Fitting a nanobody to the ribonuclease VapC

The surface this nanobody covers on Sphingomonas ribonuclease VapC is built largely from helices and their neighbouring loops. It mixes nonpolar side chains, including alanine, valine, isoleucine and leucine, with charged arginines and glutamates.

Target sequence: MILLDTHVVIWAVIADPHLGEQARAAIRQDRDRRISAMVAWEVAMLARKRRLAFSIPVETWLDRAMIALEARDVPVSREIAQEAGGLPDDVHGDPGDRIMVATARQTGAMLITADRKILAYAAAGHLNAIDARA

Starting nanobody: QVQLQESGGGLVQPGGSLRLSCTASESILRLNFMGWYRQISGKERELVARINIILGSTDYSDSVKGRFTITRDNTKNTVYLQMNSLKRGDTAVYYCNAKRVLASDDDEIWGQGTQVTVSS

Predicted complex (target, then binder):
């Protein structure tokens, strides 16, 4: 089971070379691909801030990304939200990142991310993660 | 495995037009890119036109800009190459090409090719 961070979903859709070959191989090998509902929120916010320029609606973009990645949604449950609020020290206070970490911990998934703080938190033993740039 | 079937090649006079079609055996919504390469006799394959299936953005080689247009029909799992103002130098085998999302750099899908001949 793998969990894809927002930038990984974006990089996969646009074929951005920042998504490394080892990360792509790890995703290809695992058929149980998960995307948090937080990804939908982050993509919508990036589109609103014009950090992602599309000629298609955000809903269409998200639907096509899910199909292309053959991925399943993970809702932000009460249990995930509660754990995100109570994570051990050393993770930054960004609610989106905390929800992503809590989702990976609750599901036991390997998180694919380029976020340096999340990767450091994983190296400290708090979750399993792979560097998306590898 | 996804299979690509080209059609629409043939013989045409200079200044003429052809429309190539490429149909995928599966939904193209699982593809990152779909497009066309060509091989002119004695040369390596070169990009002609490519479309990002998710975004709809297009990319053309400089030699065909303004003359060729790539389009798609997602419901038919098909991309089209409209080739206008054809020149003798456009004579080649045209290959449909696709790449899956997350594919490795050397893992591309190729059609069998269709011959386009521009001659009087």

Nothing here is measured: all structures and binding effects are computed predictions. Residues are numbered sequentially along each chain, not by an antibody scheme.

At the start, the binder's first loop, CDR1, meets target Val13, Ala15, Ile67 and Glu70. CDR2 lies against target Val13, Ile14, Phe54 and Arg64, while CDR3 reaches target Arg24, Ile27, Arg28, Ala68 and Leu69. Each round alters the working design, meaning the best so far, and is compared with it.

1. Q: Suppose Ser104Lys is introduced into the binder's CDR3. What happens to its binding? A: Probably little, and the working design stays. Ser104 only grazes target Glu21, Arg24 and Arg28. With lysine the binder is modelled in a different pose, where the residue brushes target Ser55 and Ile56 instead. Neither side chain makes a substantial contact.

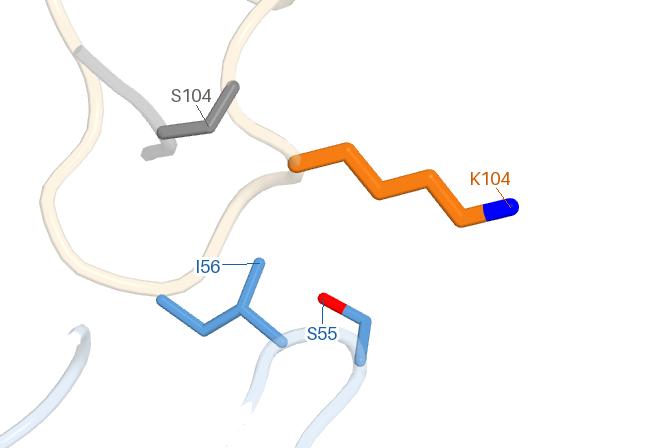
Ser104Lys near target Ser55 and Ile56, with the old binder laid onto the new pose, the old side chain gray, the new one orange and target residues blue. Dashes in these pictures mark polar contacts in a single prediction; the discussion ignores those that don't recur across predictions.

2. Q: What does Asn32Phe in CDR1 mean for target engagement? A: Far weaker engagement is predicted, so the change is dropped. Asn32 hydrogen-bonds to the backbone of target Val13 and rests against Ala15, whereas the variant cannot be placed reliably. A large ring may not fit so close to the target's main chain.

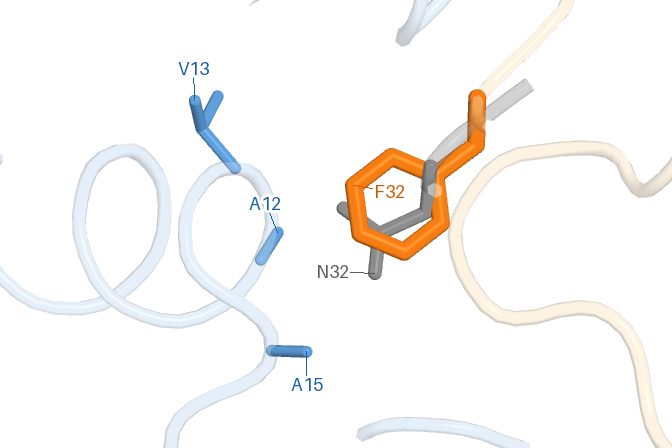
Asn32Phe beside target Ala12, Val13 and Ala15.

3. Q: What happens to binding if we go with Asn52Tyr and Ile54Val in CDR2? A: It is predicted to improve, and both changes enter the working design. Val54 keeps isoleucine's packing against target Val13 and Arg64 and its backbone hydrogen bond to Arg64, and adds Trp61. Tyr52 gives up asparagine's hydrogen bond to the target Val13 backbone without finding a steady partner. Binder Phe33 also leaves target Ala15, and binder Leu55 leaves target Ile14. These contacts do not clearly explain the gain, and neither change can claim it alone.

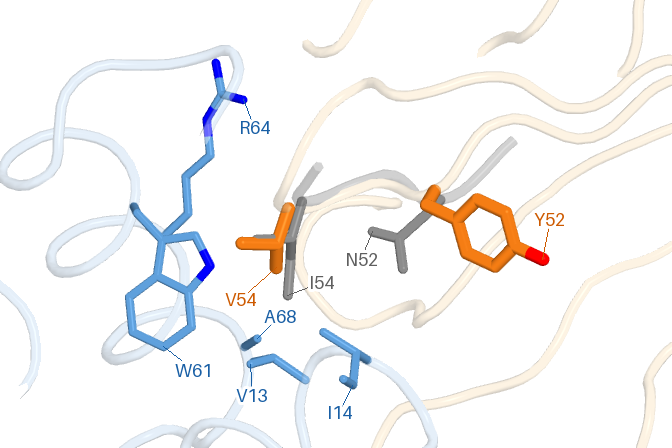
Asn52Tyr and Ile54Val with target Val13, Ile14, Trp61, Arg64 and Ala68.

4. Q: Suppose CDR1 takes Leu29Asn. How does binding respond? A: The prediction hardly moves, and Leu29 stays. Both side chains lie against target Ile67, which suggests that this contact does not require a hydrophobic residue.

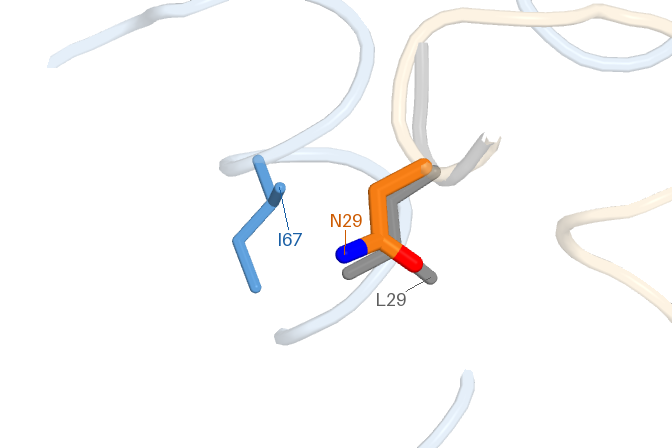
Leu29Asn next to target Ile67.

5. Q: How do Asn32Asp in CDR1 and Leu55Tyr in CDR2 affect engagement? A: It is expected to be much weaker, and neither is kept. In the working design, Asn32 hydrogen-bonds to the backbone of target Ala12 and Val13, while Leu55 packs against target Phe54 and Trp61. The variant has no dependable pose. A negative charge near backbone carbonyls could be costly, but this round cannot separate the changes.

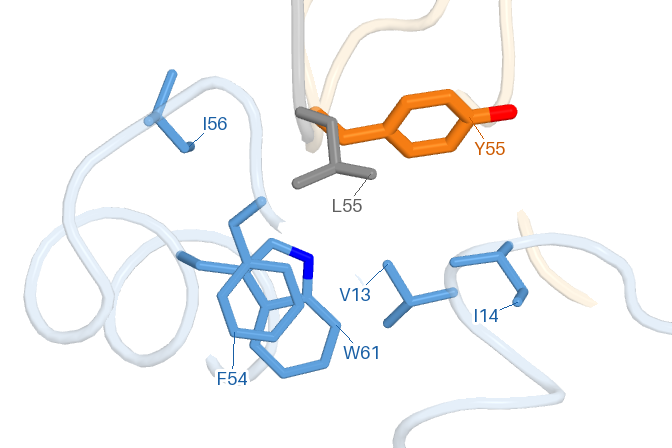
Leu55Tyr among target Val13, Ile14, Phe54, Ile56 and Trp61.

6. Q: What if we go with Arg30Gln in CDR1 and Ser104Lys in CDR3? A: Predicted binding gets far weaker, so the pair is dropped. At this stage Arg30 forms a salt bridge with target Glu70, and Ser104 hydrogen-bonds to target Glu21. No convincing complex emerges after the swap. Ser104Lys alone is about neutral in round 1, so suspicion falls on removing the arginine, although that comparison uses an earlier design.

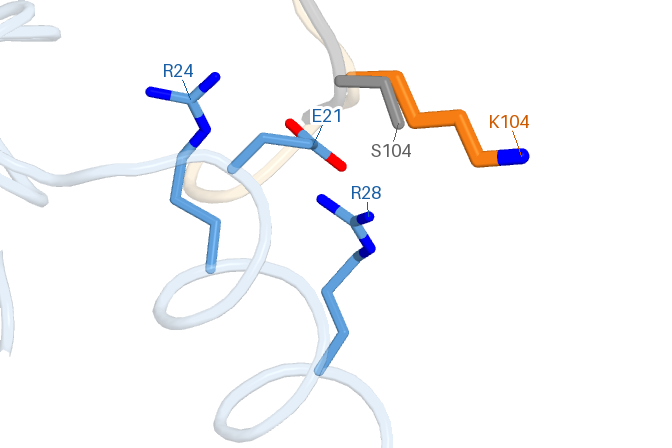
Ser104Lys with target Glu21, Arg24 and Arg28.

7. Q: Suppose Val54Arg is introduced into CDR2. What becomes of binding? A: It is predicted to weaken sharply, and Val54 stays. Valine nestles against target Val13, Trp61 and Arg64, but the arginine variant's placement is uncertain. A long, positive side chain probably suits neither the nonpolar neighbours nor the like charge of target Arg64.

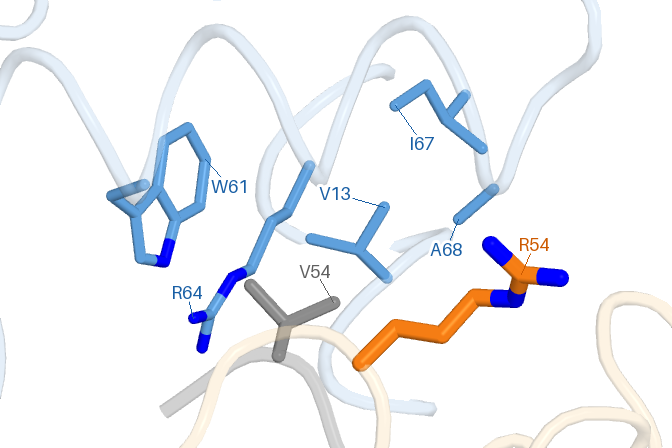
Val54Arg with target Val13, Trp61, Arg64, Ile67 and Ala68.

8. Q: What is the consequence of Arg30Leu in CDR1 and Leu102Gln in CDR3? A: Much weaker computed engagement, and both are discarded. Leucine cannot replace Arg30's salt bridge to target Glu70, and glutamine puts a polar group where Leu102 meets target Ile27 and Leu69. Either could hurt, and there is no trustworthy pose to show which does.

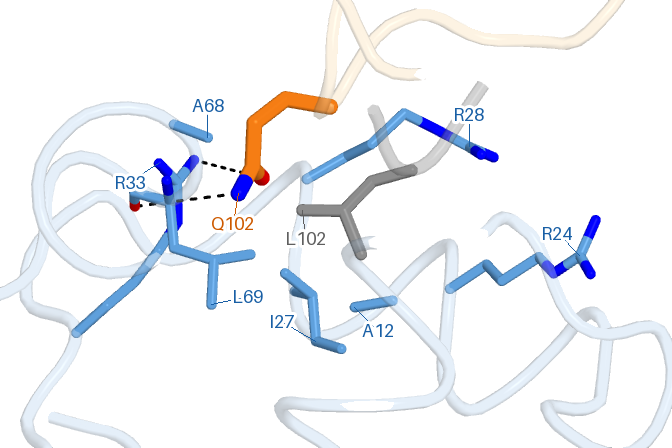
Leu102Gln with target residues including Ala12, Ile27, Arg28 and Leu69.

9. Q: What happens to binding with Asn32Ala in CDR1? A: It improves greatly in the prediction, and Ala32 joins the working design. Alanine gives up the hydrogen bonds to the backbone of target Ala12 and Val13, keeps contact with Ala15 and adds Ile14. Elsewhere, binder Tyr52 now meets target Ile14, binder Val101 meets target Ala12, and binder Asp105 gains a backbone hydrogen bond with target Glu21. A small nonpolar residue may let the loops settle more closely than asparagine, aspartate or phenylalanine allows.

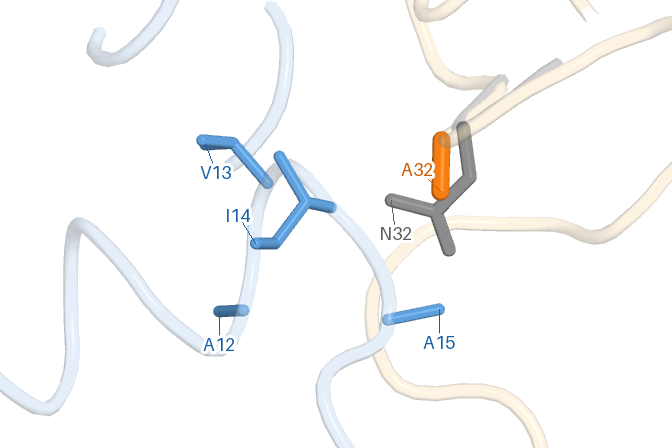
Asn32Ala beside target Ala12, Val13, Ile14 and Ala15.

10. Q: Suppose we introduce Arg30Asn in CDR1 and Ala103Gln in CDR3. How does binding fare? A: It is expected to fall steeply, so neither is retained. Asn30 loses the salt bridge to target Glu70 and only skims Ala68. Gln103 loses alanine's backbone hydrogen bond to target Arg24 and scarcely reaches Arg24 or Arg28. CDR2 contacts shift too: Val54 loses its backbone hydrogen bond to target Arg64, and new ones from binder Gly56 and Ser57 to target Ser55 apparently do not compensate.

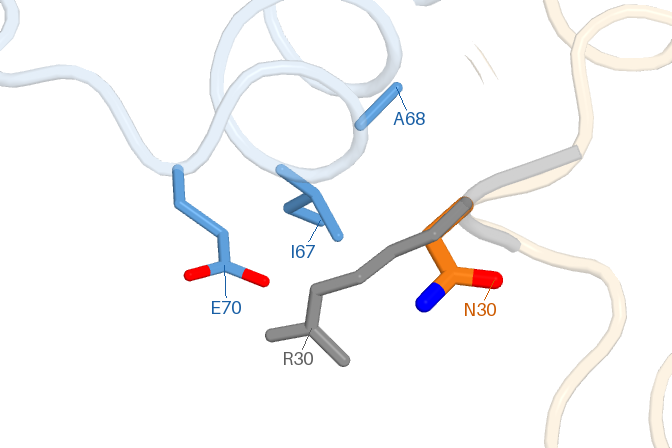
Arg30Asn near target Ile67, Ala68 and Glu70.

11. Q: What do Tyr52Pro and Val54Ile in CDR2 do to engagement? A: Modelled engagement is far weaker, and the working design stands. Pro52 lacks tyrosine's contact with target Ile14, which binder Ala32 also loses. Ile54 still meets target Val13 and Trp61, but no longer packs against or hydrogen-bonds to Arg64. Proline's restricted backbone may distort the loop, though its effect is not isolated.

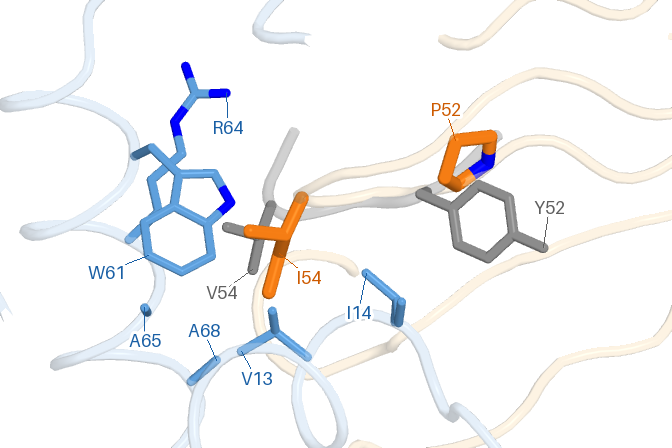
Tyr52Pro and Val54Ile with target residues including Val13, Ile14, Trp61 and Arg64.

12. Q: What if we go with Arg30Lys in CDR1 and Val54Ile in CDR2? A: Predicted binding gets weaker, and the pair is set aside. Lysine keeps the positive charge but finds no steady contact in place of the bridge to target Glu70. Ile54 extends its packing to target Ala65 and Ala68, yet loses the backbone hydrogen bond to Arg64. Broader packing seems not to repay the lost polar interactions.

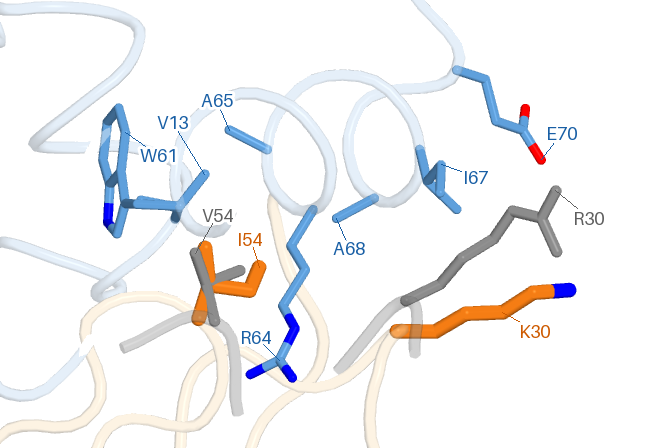
Arg30Lys and Val54Ile with target residues including Val13, Trp61, Arg64 and Glu70.

13. Q: Suppose CDR2 receives Val54Leu and Leu55Glu. What happens to binding? A: It is predicted to weaken, so neither change stays. Leu54 holds on to target Val13 and Arg64 but trades Trp61 for Ala65. Glu55 keeps target Phe54 and gains a backbone hydrogen bond to target Ser55, while losing Ile56 and Trp61. Both positions thus let go of the tryptophan, a plausible reason for the decline.

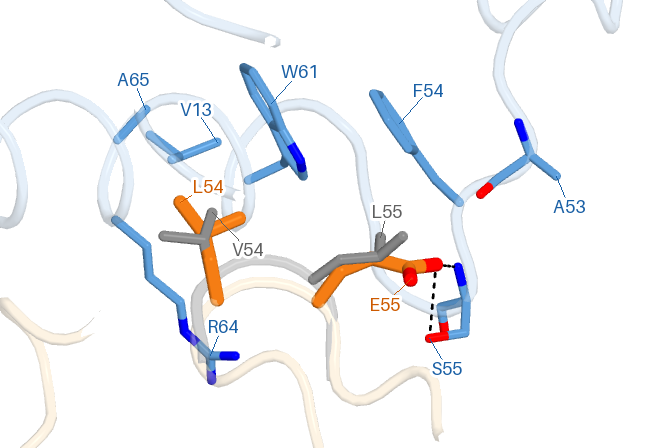
Val54Leu and Leu55Glu with target residues including Val13, Phe54, Ser55, Trp61 and Arg64.

14. Q: What follows for engagement from Leu55Tyr in CDR2 and Leu102Phe in CDR3? A: Stronger engagement is predicted, and the working design takes both. Tyr55 keeps target Phe54 and Trp61, loses Ile56, and gains Val13 and Ile14. Phe102 preserves leucine's contacts with target Ile27, Arg28 and Leu69 and also reaches Ala12, Leu19 and Arg33. The rings probably cover these largely nonpolar patches more fully, though their separate contributions are unknown. Tyrosine's fit here also points to Asn32Asp as the likelier problem in round 5.

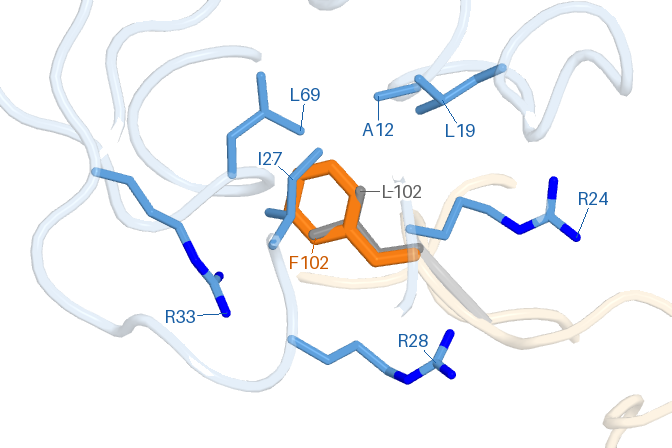
Leu102Phe among target Ala12, Leu19, Arg24, Ile27, Arg28, Arg33 and Leu69.

15. Q: What happens if we go with Tyr55Glu in CDR2 and Phe102Arg in CDR3? A: Computed binding gets much weaker, so the rings stay. The variant finds no well-defined position on the target. Charged groups replace the aromatic contacts around target Phe54 and Trp61 and around Ile27 and Leu69, where shedding their water would probably be costly.

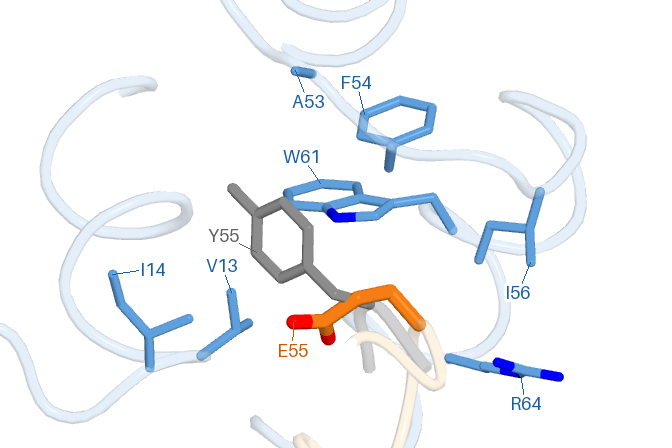
Tyr55Glu, with the variant laid onto the earlier design's pose, near target residues including Val13, Ile14, Phe54 and Trp61.

16. Q: Suppose Ser104Gly is introduced into CDR3. What happens to binding? A: Little difference is expected, and Ser104 stays. Serine makes only glancing contact with target Glu21, Arg24 and Arg28, and glycine just brushes the arginines. This side chain appears to contribute little.

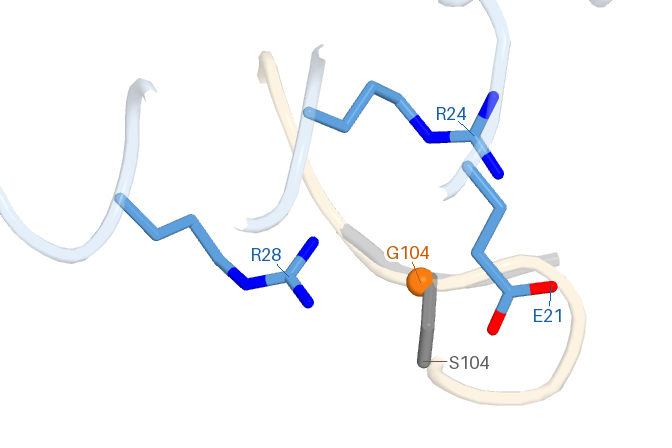
Ser104Gly near target Glu21, Arg24 and Arg28.

The best design overall comes from round 14 and carries Asn32Ala, Asn52Tyr, Ile54Val, Leu55Tyr and Leu102Phe. It is predicted to bind far better than the start, with a confidently modelled interface.

Final nanobody: QVQLQESGGGLVQPGGSLRLSCTASESILRLAFMGWYRQISGKERELVARIYIVYGSTDYSDSVKGRFTITRDNTKNTVYLQMNSLKRGDTAVYYCNAKRVFASDDDEIWGQGTQVTVSS

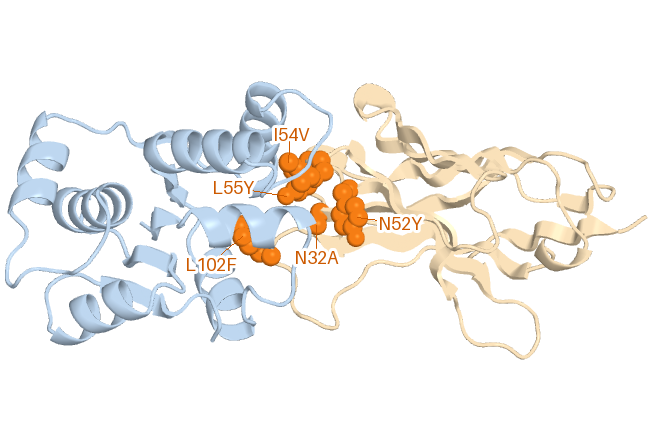
The whole final complex, with the target pale blue, the binder pale orange and side chains that differ from the start as orange spheres.

So what does VapC want from a binder? The predictions favor nonpolar packing sized to each site. Binder position 32 does best with a small alanine against target Ile14 and Ala15, the only gain traced to a single change. Binder position 54 favors a compact valine against target Val13, Trp61 and Arg64, with its backbone hydrogen bond intact. Aromatic residues, each introduced as part of a pair, suit other sites: Tyr52 on target Ile14, Tyr55 on the patch around target Phe54 and Trp61, and Phe102 on the patch around target Ile27 and Leu69.

The predictions also favor keeping binder Arg30 opposite target Glu70. Every variant replacing it fares worse, even with lysine, although each carries a second change. Binder Ala103 and Asp105 hold target Arg24 through a backbone hydrogen bond and a salt bridge, while binder positions 29 and 104 tolerate the single changes tried. The modelled results argue against bulk at binder position 32 and arginine at 54 and, less certainly because the changes come paired, against aspartate at 32, proline at 52, glutamate at 55 and polar or charged residues at 102.